The target is the Spo0E-like sporulation regulatory protein from Bacilli: MLGLLVSEREVKEIEYLIKRELEEILFDIEDSRIDSVVKDTMQQRYRVLYQLFRRIASHQDVLRYLPRDKLY

The starting binder is a nanobody, numbered sequentially along its chain: EVQLVESGGGLVKPGGSLRLSCAASGRTDGLNNMAWFRQAPGKEREFVSAISRRGRTLYADSVKGRFTISRDNAKNSLYLQMNSLRAEDTAVYYCAATTNVYGIRSEEAYEYWGQGTLVTVSS

Backbone model:
């Protein structure tokens, strides 16, 4: 377990970066050319990023980005 | 709230080209995916193409290779370049946008809609 001290401005930047990456993963999963193993890896990466995101995001955003187990 | 206004529709011969534009105004900084849908007479509205905030694209199989979606985030504008047009492409084309992150191909996921622009492909 690692601790990190961040400023309020740094938290906003982290939130923005994670949000944009979550959006891109969800879009890419809709691509039918991507095989199921790659989609599973994308989904696992999504869950890791989402758990970090929910610690700093608004309640509305926590609900909006909530993972769905069967994205494909 | 977001307002979408399409333009660029018209009459074109088979094999021809048209470029559709969609201008977004209002609170656009929260928008995620944008898309084009179309509705031919007597048919349900169908998905044409979508583009992510960072420019990833998806196309319906019927238009792949002929249509190109693009987006200019600085101008809050969405475009559809339609080449090699066919009679079956005749429809009202709708610009759509959403803050949602799921259901990219589903019209129910899109919160904001333009009024539509008519494209007629006819001899």

All structures and outcomes here are computed from predicted interfaces rather than measured.

The first mutant is Ile51→Phe/Ser52→Asp/Arg53→Glu/Tyr102→Arg. In the binder's CDR2, Ile51 grazes target Phe27, Ser52 hydrogen-bonds to target Glu24, and Arg53 forms a salt bridge with target Glu23. In CDR3, Tyr102 lies against target Leu26 and Arg68. Set against the starting design, this variant is predicted to be a far weaker binder. It has no reliable pose, though the new acids plausibly repel the target's glutamates. The start remains the incumbent, the best design so far and the parent of each mutant until one beats it.

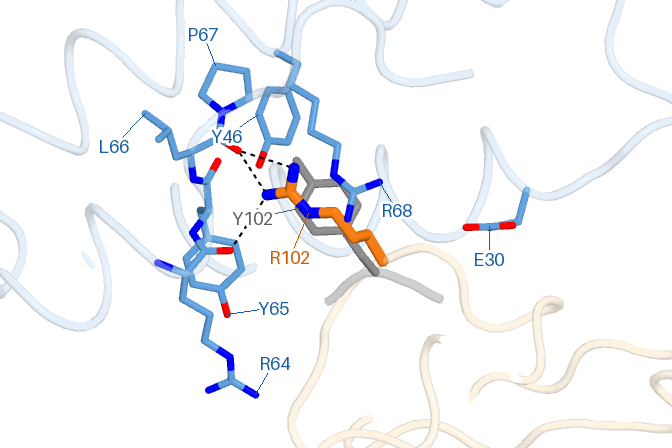
Tyr102→Arg is shown with the old side chain gray, the new one orange, and target residues, including Tyr46, Leu66 and Arg68, blue. The close-ups each come from a single predicted structure, whose polar contacts are dashed; only those that persist from model to model count as bonds in the text.

Next comes Arg54→Val/Leu58→Lys/Val101→Leu/Tyr102→Phe. Arg54 pairs with target Glu21, Leu58 rests on target Phe27, Glu30 and Asp31, and Val101 and Tyr102 share target Leu26. Judged against the incumbent, the predicted effect on binding is a large reduction. The model cannot place this mutant with confidence, so contacts cannot tell us which swap is responsible.

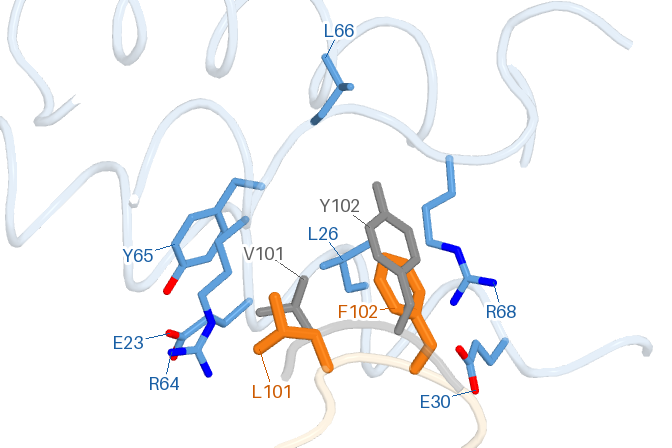
Tyr102→Phe and Val101→Leu appear with target Leu26, Tyr65, Leu66 and Arg68.

Asn33→Met/Ala50→Phe/Arg56→Leu/Thr99→Glu alters the surroundings of target Phe27, which binder Asn33, Ala50 and Arg56 all touch. Arg56 also pairs with target Asp28, while Thr99 brushes target Arg64. The computed affinity trails the incumbent's by far. No dependable pose emerges, but crowding around the target's ring and a lost salt bridge are reasonable suspects.

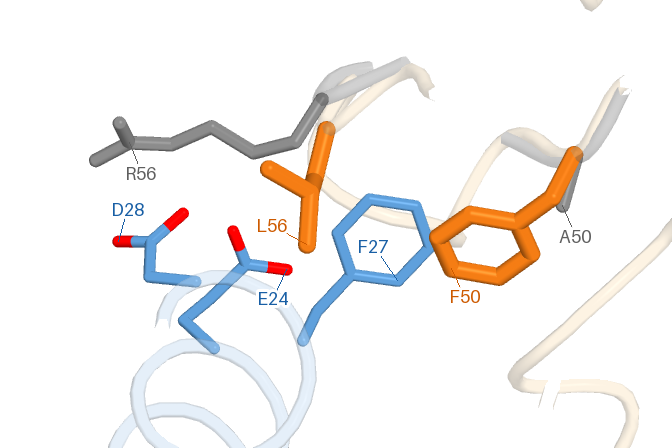
Arg56→Leu and Ala50→Phe are laid onto the incumbent's pose beside target Glu24, Phe27 and Asp28.

In Ala50→Thr/Ile51→Gln/Ser52→Arg/Arg56→Phe, every replaced residue borders target Phe27, with Ser52 and Arg56 also making polar contacts to target Glu24 and Asp28. These swaps are predicted to weaken binding greatly. The new arrangement is uncertain, although larger side chains at 50 and 52 may leave too little room for the target helix.

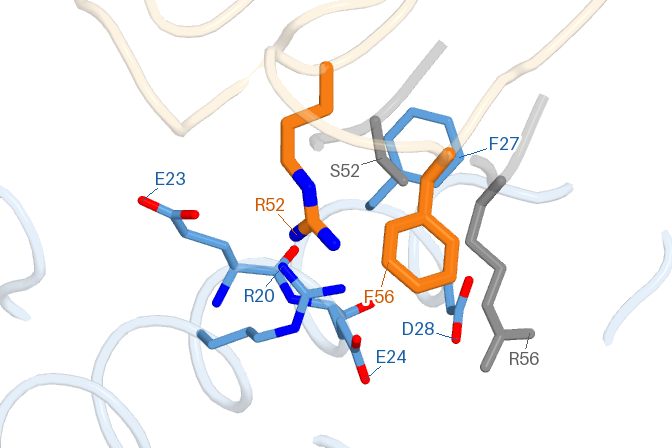
Ser52→Arg and Arg56→Phe are drawn with target Glu23, Glu24, Phe27 and Asp28.

Consider Arg53→Leu/Arg54→Val/Thr99→Val/Ile104→Leu. The arginines pair with target Glu23 and Glu21, Thr99 skims target Arg64, and Ile104 sits on target Phe27 and Glu30. The affinity prediction is a steep decline from the incumbent. There is no trustworthy pose to inspect, but leucine at 53 cannot hydrogen-bond and could leave target Glu23 without a partner.

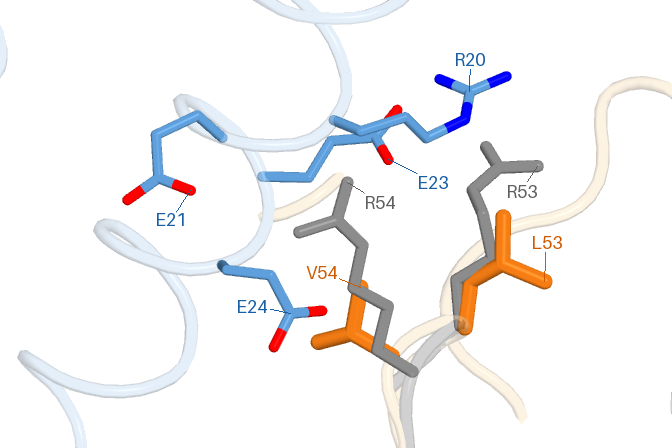
Arg54→Val and Arg53→Leu are overlaid on the incumbent's pose near target Arg20, Glu21, Glu23 and Glu24.

Ser52→Glu/Leu58→Asp/Val101→Ala/Tyr102→Phe changes CDR2 residues that touch target Phe27 and CDR3 residues that touch target Leu26. Beside the incumbent, this variant is modelled as a much weaker binder. Its placement is unresolved. One likely cost is putting carboxylates at 52 and 58, close to the target's own Glu24, Glu30 and Asp31.

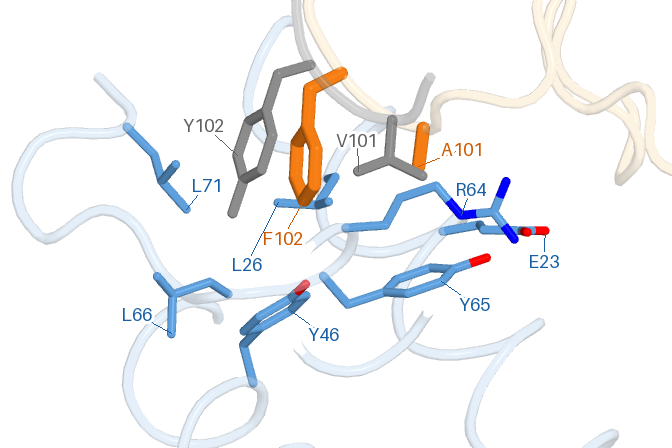
Tyr102→Phe and Val101→Ala are superimposed on the incumbent's pose with target Leu26, Tyr46, Tyr65 and Leu66.

Ala50→Glu/Leu58→Phe replaces two aliphatic side chains that lie against target Phe27. The expected effect is a large reduction in binding relative to the incumbent. Without a credible pose, we can only infer that a charge beside the target's ring, a bulkier neighbour, or both disturb the fit.

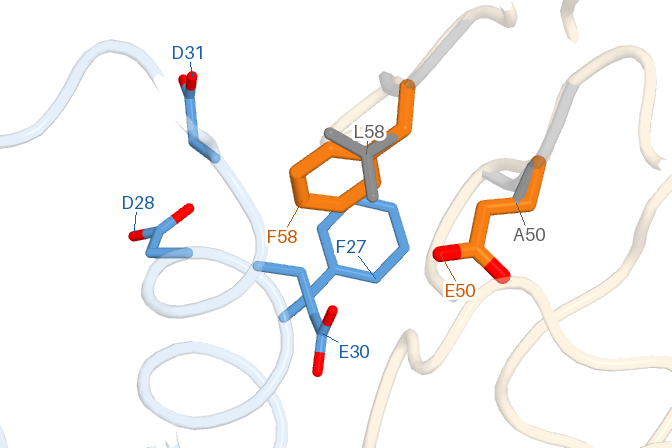
Leu58→Phe and Ala50→Glu are laid onto the incumbent's pose by target Phe27, Asp28, Glu30 and Asp31.

Asn32→Asp/Ser52→Thr/Arg54→Glu/Arg105→Thr involves residues that all meet target glutamates: Asn32 touches Glu23, Ser52 hydrogen-bonds to Glu24, and the arginines pair with Glu21 and Glu30. Predicted affinity falls short of the incumbent's. The pose is uncertain, but making the binder more negative opposite an acidic helix is a plausible penalty.

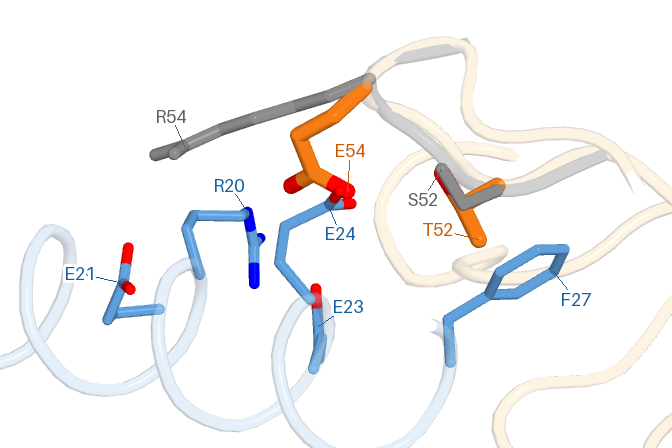
Arg54→Glu and Ser52→Thr are placed on the incumbent's pose with target Arg20, Glu21, Glu24 and Phe27.

Now take Asn33→Tyr/Arg54→Val/Asn100→Ser/Val101→Ile. Asn33 touches target Phe27, Arg54 reaches target Arg20, Glu21 and Glu24, Asn100 has no lasting contact, and Val101 meets target Leu26 and Tyr65. The swaps weaken computed binding. Tyr33 keeps Phe27 and Ile101 adds target Arg64, but Val54 only grazes Glu24, and binder Ser52 loses its hydrogen bond. The losses in CDR2 seem to outweigh the gains elsewhere.

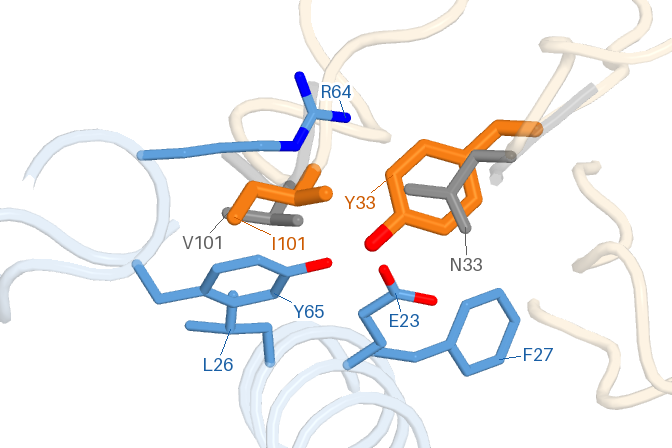
Val101→Ile and Asn33→Tyr are shown with target Leu26, Phe27, Arg64 and Tyr65.

Ser52→Arg/Arg53→Gln replaces the serine bonded to target Glu24 and the arginine that pairs with target Glu23 while lying near the like charge of target Arg20. The affinity forecast is a sharp drop from the incumbent. No convincing pose is found. Arginine may be too large for position 52, though the two swaps are not separated here.

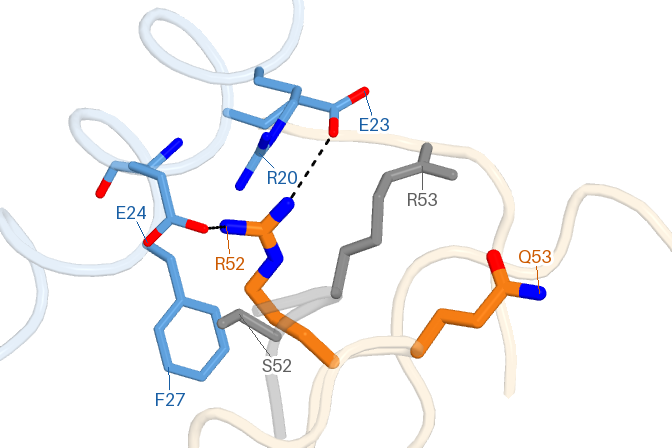
Ser52→Arg and Arg53→Gln appear beside target Arg20, Glu23, Glu24 and Phe27.

Ser52→His/Arg53→His/Val101→Asp/Tyr102→Asp changes the same CDR2 pair, along with the CDR3 residues covering target Leu26. Against the incumbent, still the starting design, this variant is predicted to bind far more weakly. Its geometry is unsettled, but burying aspartates against a leucine would probably be costly, since they must give up water to do so.

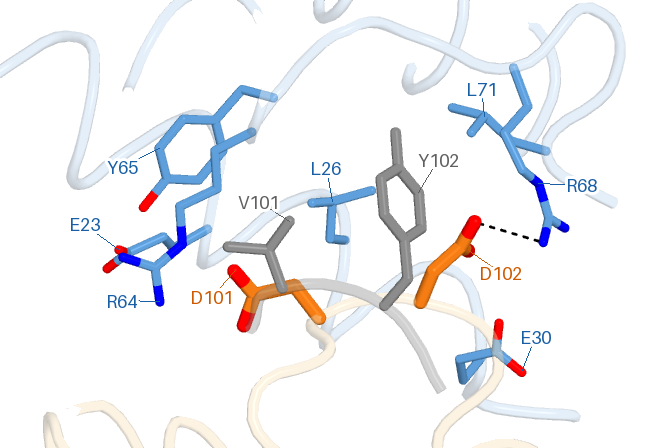
Tyr102→Asp and Val101→Asp are drawn with target Leu26, Glu30, Tyr65 and Arg68.

In Leu31→Glu/Arg53→Gln/Arg54→Phe/Arg105→Lys, the CDR1 leucine has no regular partner, while the arginines form salt bridges with target Glu23, Glu21 and Glu30, respectively. The predicted effect on binding is a large improvement, and this mutant becomes the incumbent.

Binder Glu31 now makes a salt bridge and a backbone hydrogen bond with target Arg64. Gln53 hydrogen-bonds to target Glu23 without holding a positive charge near target Arg20. Phe54 spreads over target Tyr16, Lys19, Arg20 and Glu23, a reminder that charged side chains have nonpolar stems on which a ring can rest. Lys105 keeps the hydrogen bond to the backbone of target Glu30. Elsewhere, binder Asn33 bonds to target Glu23 and Arg56 pairs with target Asp31, while Ser52 gives up its bond to target Glu24. Less repulsion, broader packing and new charge pairs may all contribute, and no single swap can take the credit.

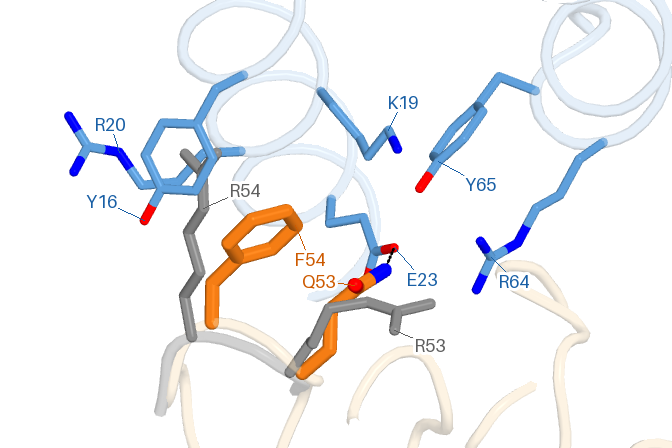
Arg54→Phe and Arg53→Gln are shown with target Tyr16, Lys19, Arg20 and Glu23, the old binder laid onto the new pose.

Ala50→Trp/Tyr102→His is built on this incumbent. Ala50 touches target Phe27, while Tyr102 lies against target Leu26, Arg68 and Leu71 and hydrogen-bonds to target Tyr46 and the backbone of Tyr65 and Leu66. The modelled affinity lags far behind the incumbent's. His102 retains only Leu26, Arg68 and Leu66. Trp50 still meets Phe27, but binder Ser52 no longer does. The tryptophan may push CDR2 away, while the smaller histidine may fill its site less well.

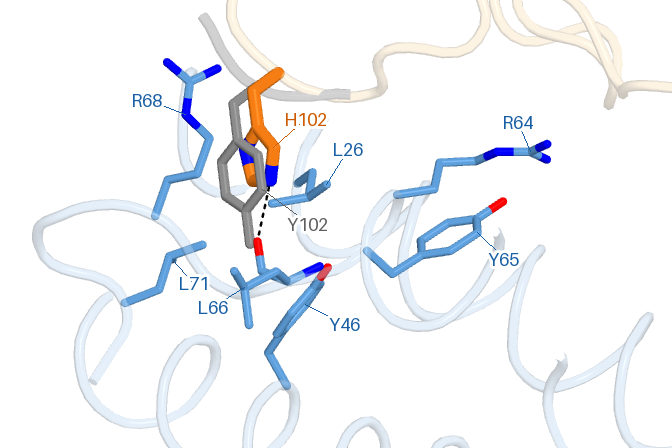
Tyr102→His appears among target Leu26, Tyr46, Leu66, Arg68 and Leu71.

With Glu31→Asp/Ser52→Phe/Phe54→Trp/Thr99→Ala, recall that binder Glu31 pairs with target Arg64, Ser52 touches target Phe27, and Phe54 covers the helix around target Arg20. Thr99 makes a backbone hydrogen bond to Arg64. The swaps greatly weaken predicted binding. Both backbone bonds to Arg64 survive, but the new aspartate lacks the salt bridge, presumably because it is shorter. Trp54 trades target Lys19 for Glu24, and Phe52 reaches target Glu23 as binder Gln53 stops packing there, which suggests crowding.

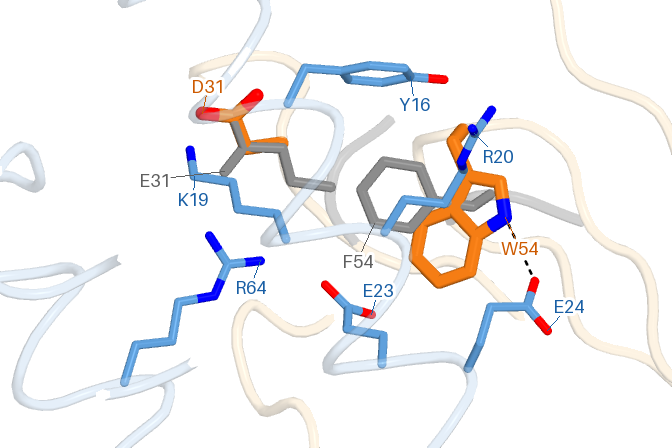
Phe54→Trp and Glu31→Asp are drawn with target Tyr16, Lys19, Glu24 and Arg64.

Ser52→Tyr/Gln53→Arg replaces the serine beside target Phe27 and the glutamine bonded to target Glu23. The affinity prediction is a decline from the incumbent. Tyr52 keeps Phe27, and Arg53 pairs with Glu23 and bonds to target Tyr65, but sits near the positive target Lys19. The salt bridges from binder Glu31 to target Arg64 and from Arg56 to target Asp31 disappear, so the new pairing may not repay the disruption.

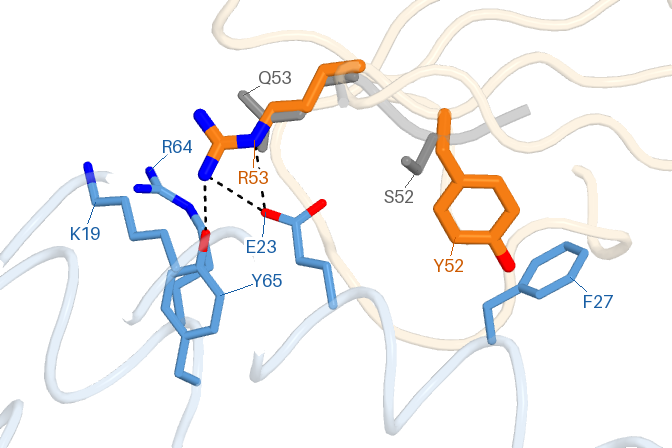
Gln53→Arg and Ser52→Tyr are shown beside target Lys19, Glu23, Phe27 and Tyr65.

Phe54→Tyr/Lys105→Arg makes conservative changes to the ring by target Tyr16 and the lysine on target Glu30. Compared with the incumbent, this variant is expected to be a weaker binder. Tyr54 touches the same residues as before. Arg105 keeps the bond to the Glu30 backbone but loses the packing, and binder Arg56 loses salt bridges to target Glu24 and Asp31. These losses may explain the result, though neither swap is isolated.

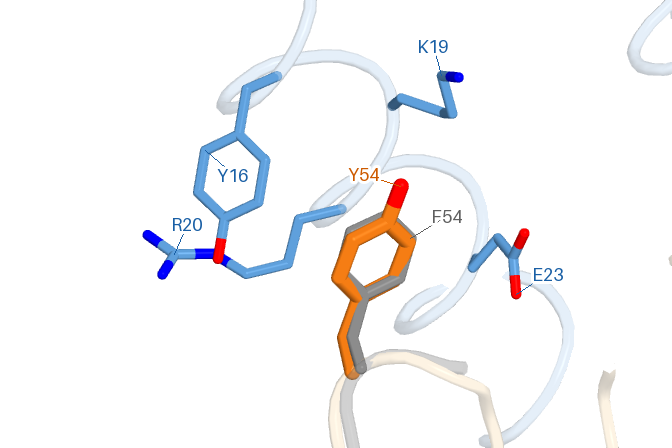
Phe54→Tyr appears with target Tyr16, Lys19, Arg20 and Glu23.

Asn33→Thr/Tyr102→Phe changes the asparagine bonded to target Glu23 and the tyrosine bonded to target Tyr46 and the nearby backbone. The computed effect on binding is an improvement over the incumbent, and both swaps are kept. Thr33 only brushes target Glu23 and Phe27, whereas Phe102 nestles among target Leu26, Tyr46, Tyr65, Leu66, Pro67 and Arg68. Closer nonpolar packing may more than repay the lost hydrogen bonds, although the gain could come from either swap.

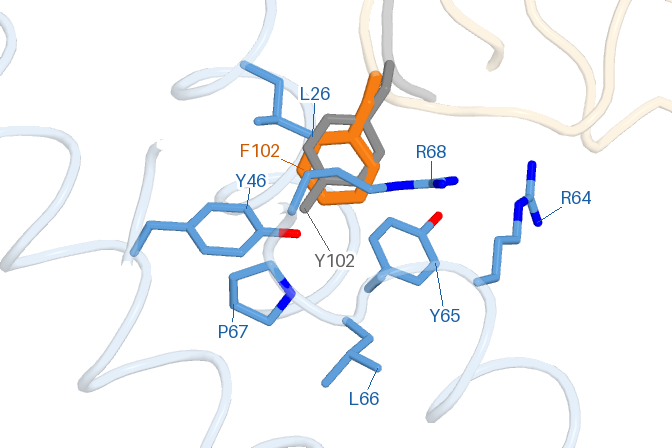
Tyr102→Phe is drawn among target Leu26, Tyr46, Tyr65, Leu66, Pro67 and Arg68.

The best design overall carries Leu31→Glu/Asn33→Thr/Arg53→Gln/Arg54→Phe/Tyr102→Phe/Arg105→Lys and is predicted to bind far better than the start, with a confidently modelled interface.

Its sequence is: EVQLVESGGGLVKPGGSLRLSCAASGRTDGENTMAWFRQAPGKEREFVSAISQFGRTLYADSVKGRFTISRDNAKNSLYLQMNSLRAEDTAVYYCAATTNVFGIKSEEAYEYWGQGTLVTVSS

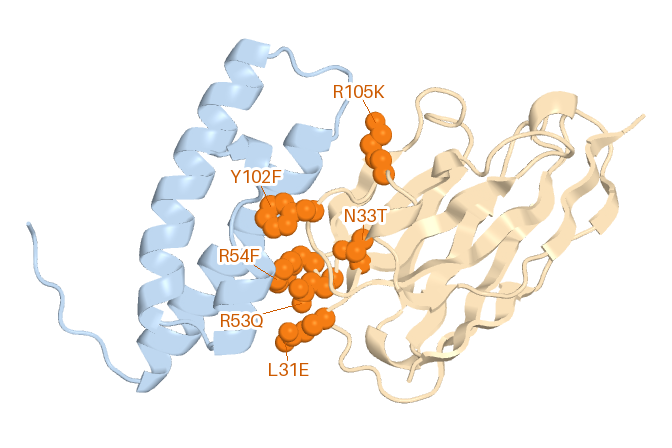
The final complex is shown with the target pale blue, the binder pale orange, and side chains that differ from the start as orange spheres.

For this target, the predictions favor nonpolar packing edged with well-placed polar groups. Around target Phe27, they favor small binder residues at 50 and 52 and the aliphatic Leu58 and Ile104. Between target Leu26 and the stretch from Tyr65 to Arg68, they favor valine at 101 and phenylalanine at 102, with another phenylalanine at 54 against the helix near target Tyr16. Among the polar positions, they favor glutamate at 31 for target Lys19 and Arg64, neutral glutamine at 53 for target Glu23, arginine at 56 for target Glu24 and Asp28, and lysine at 105 for target Glu30.

Because every mutant combines swaps, these preferences are inferences. With that caution, the predictions favor avoiding bulk or charge at binder positions 50 and 52, charge at 58, 101 and 102, and new acids facing the target's acidic stretch from Glu21 to Asp31.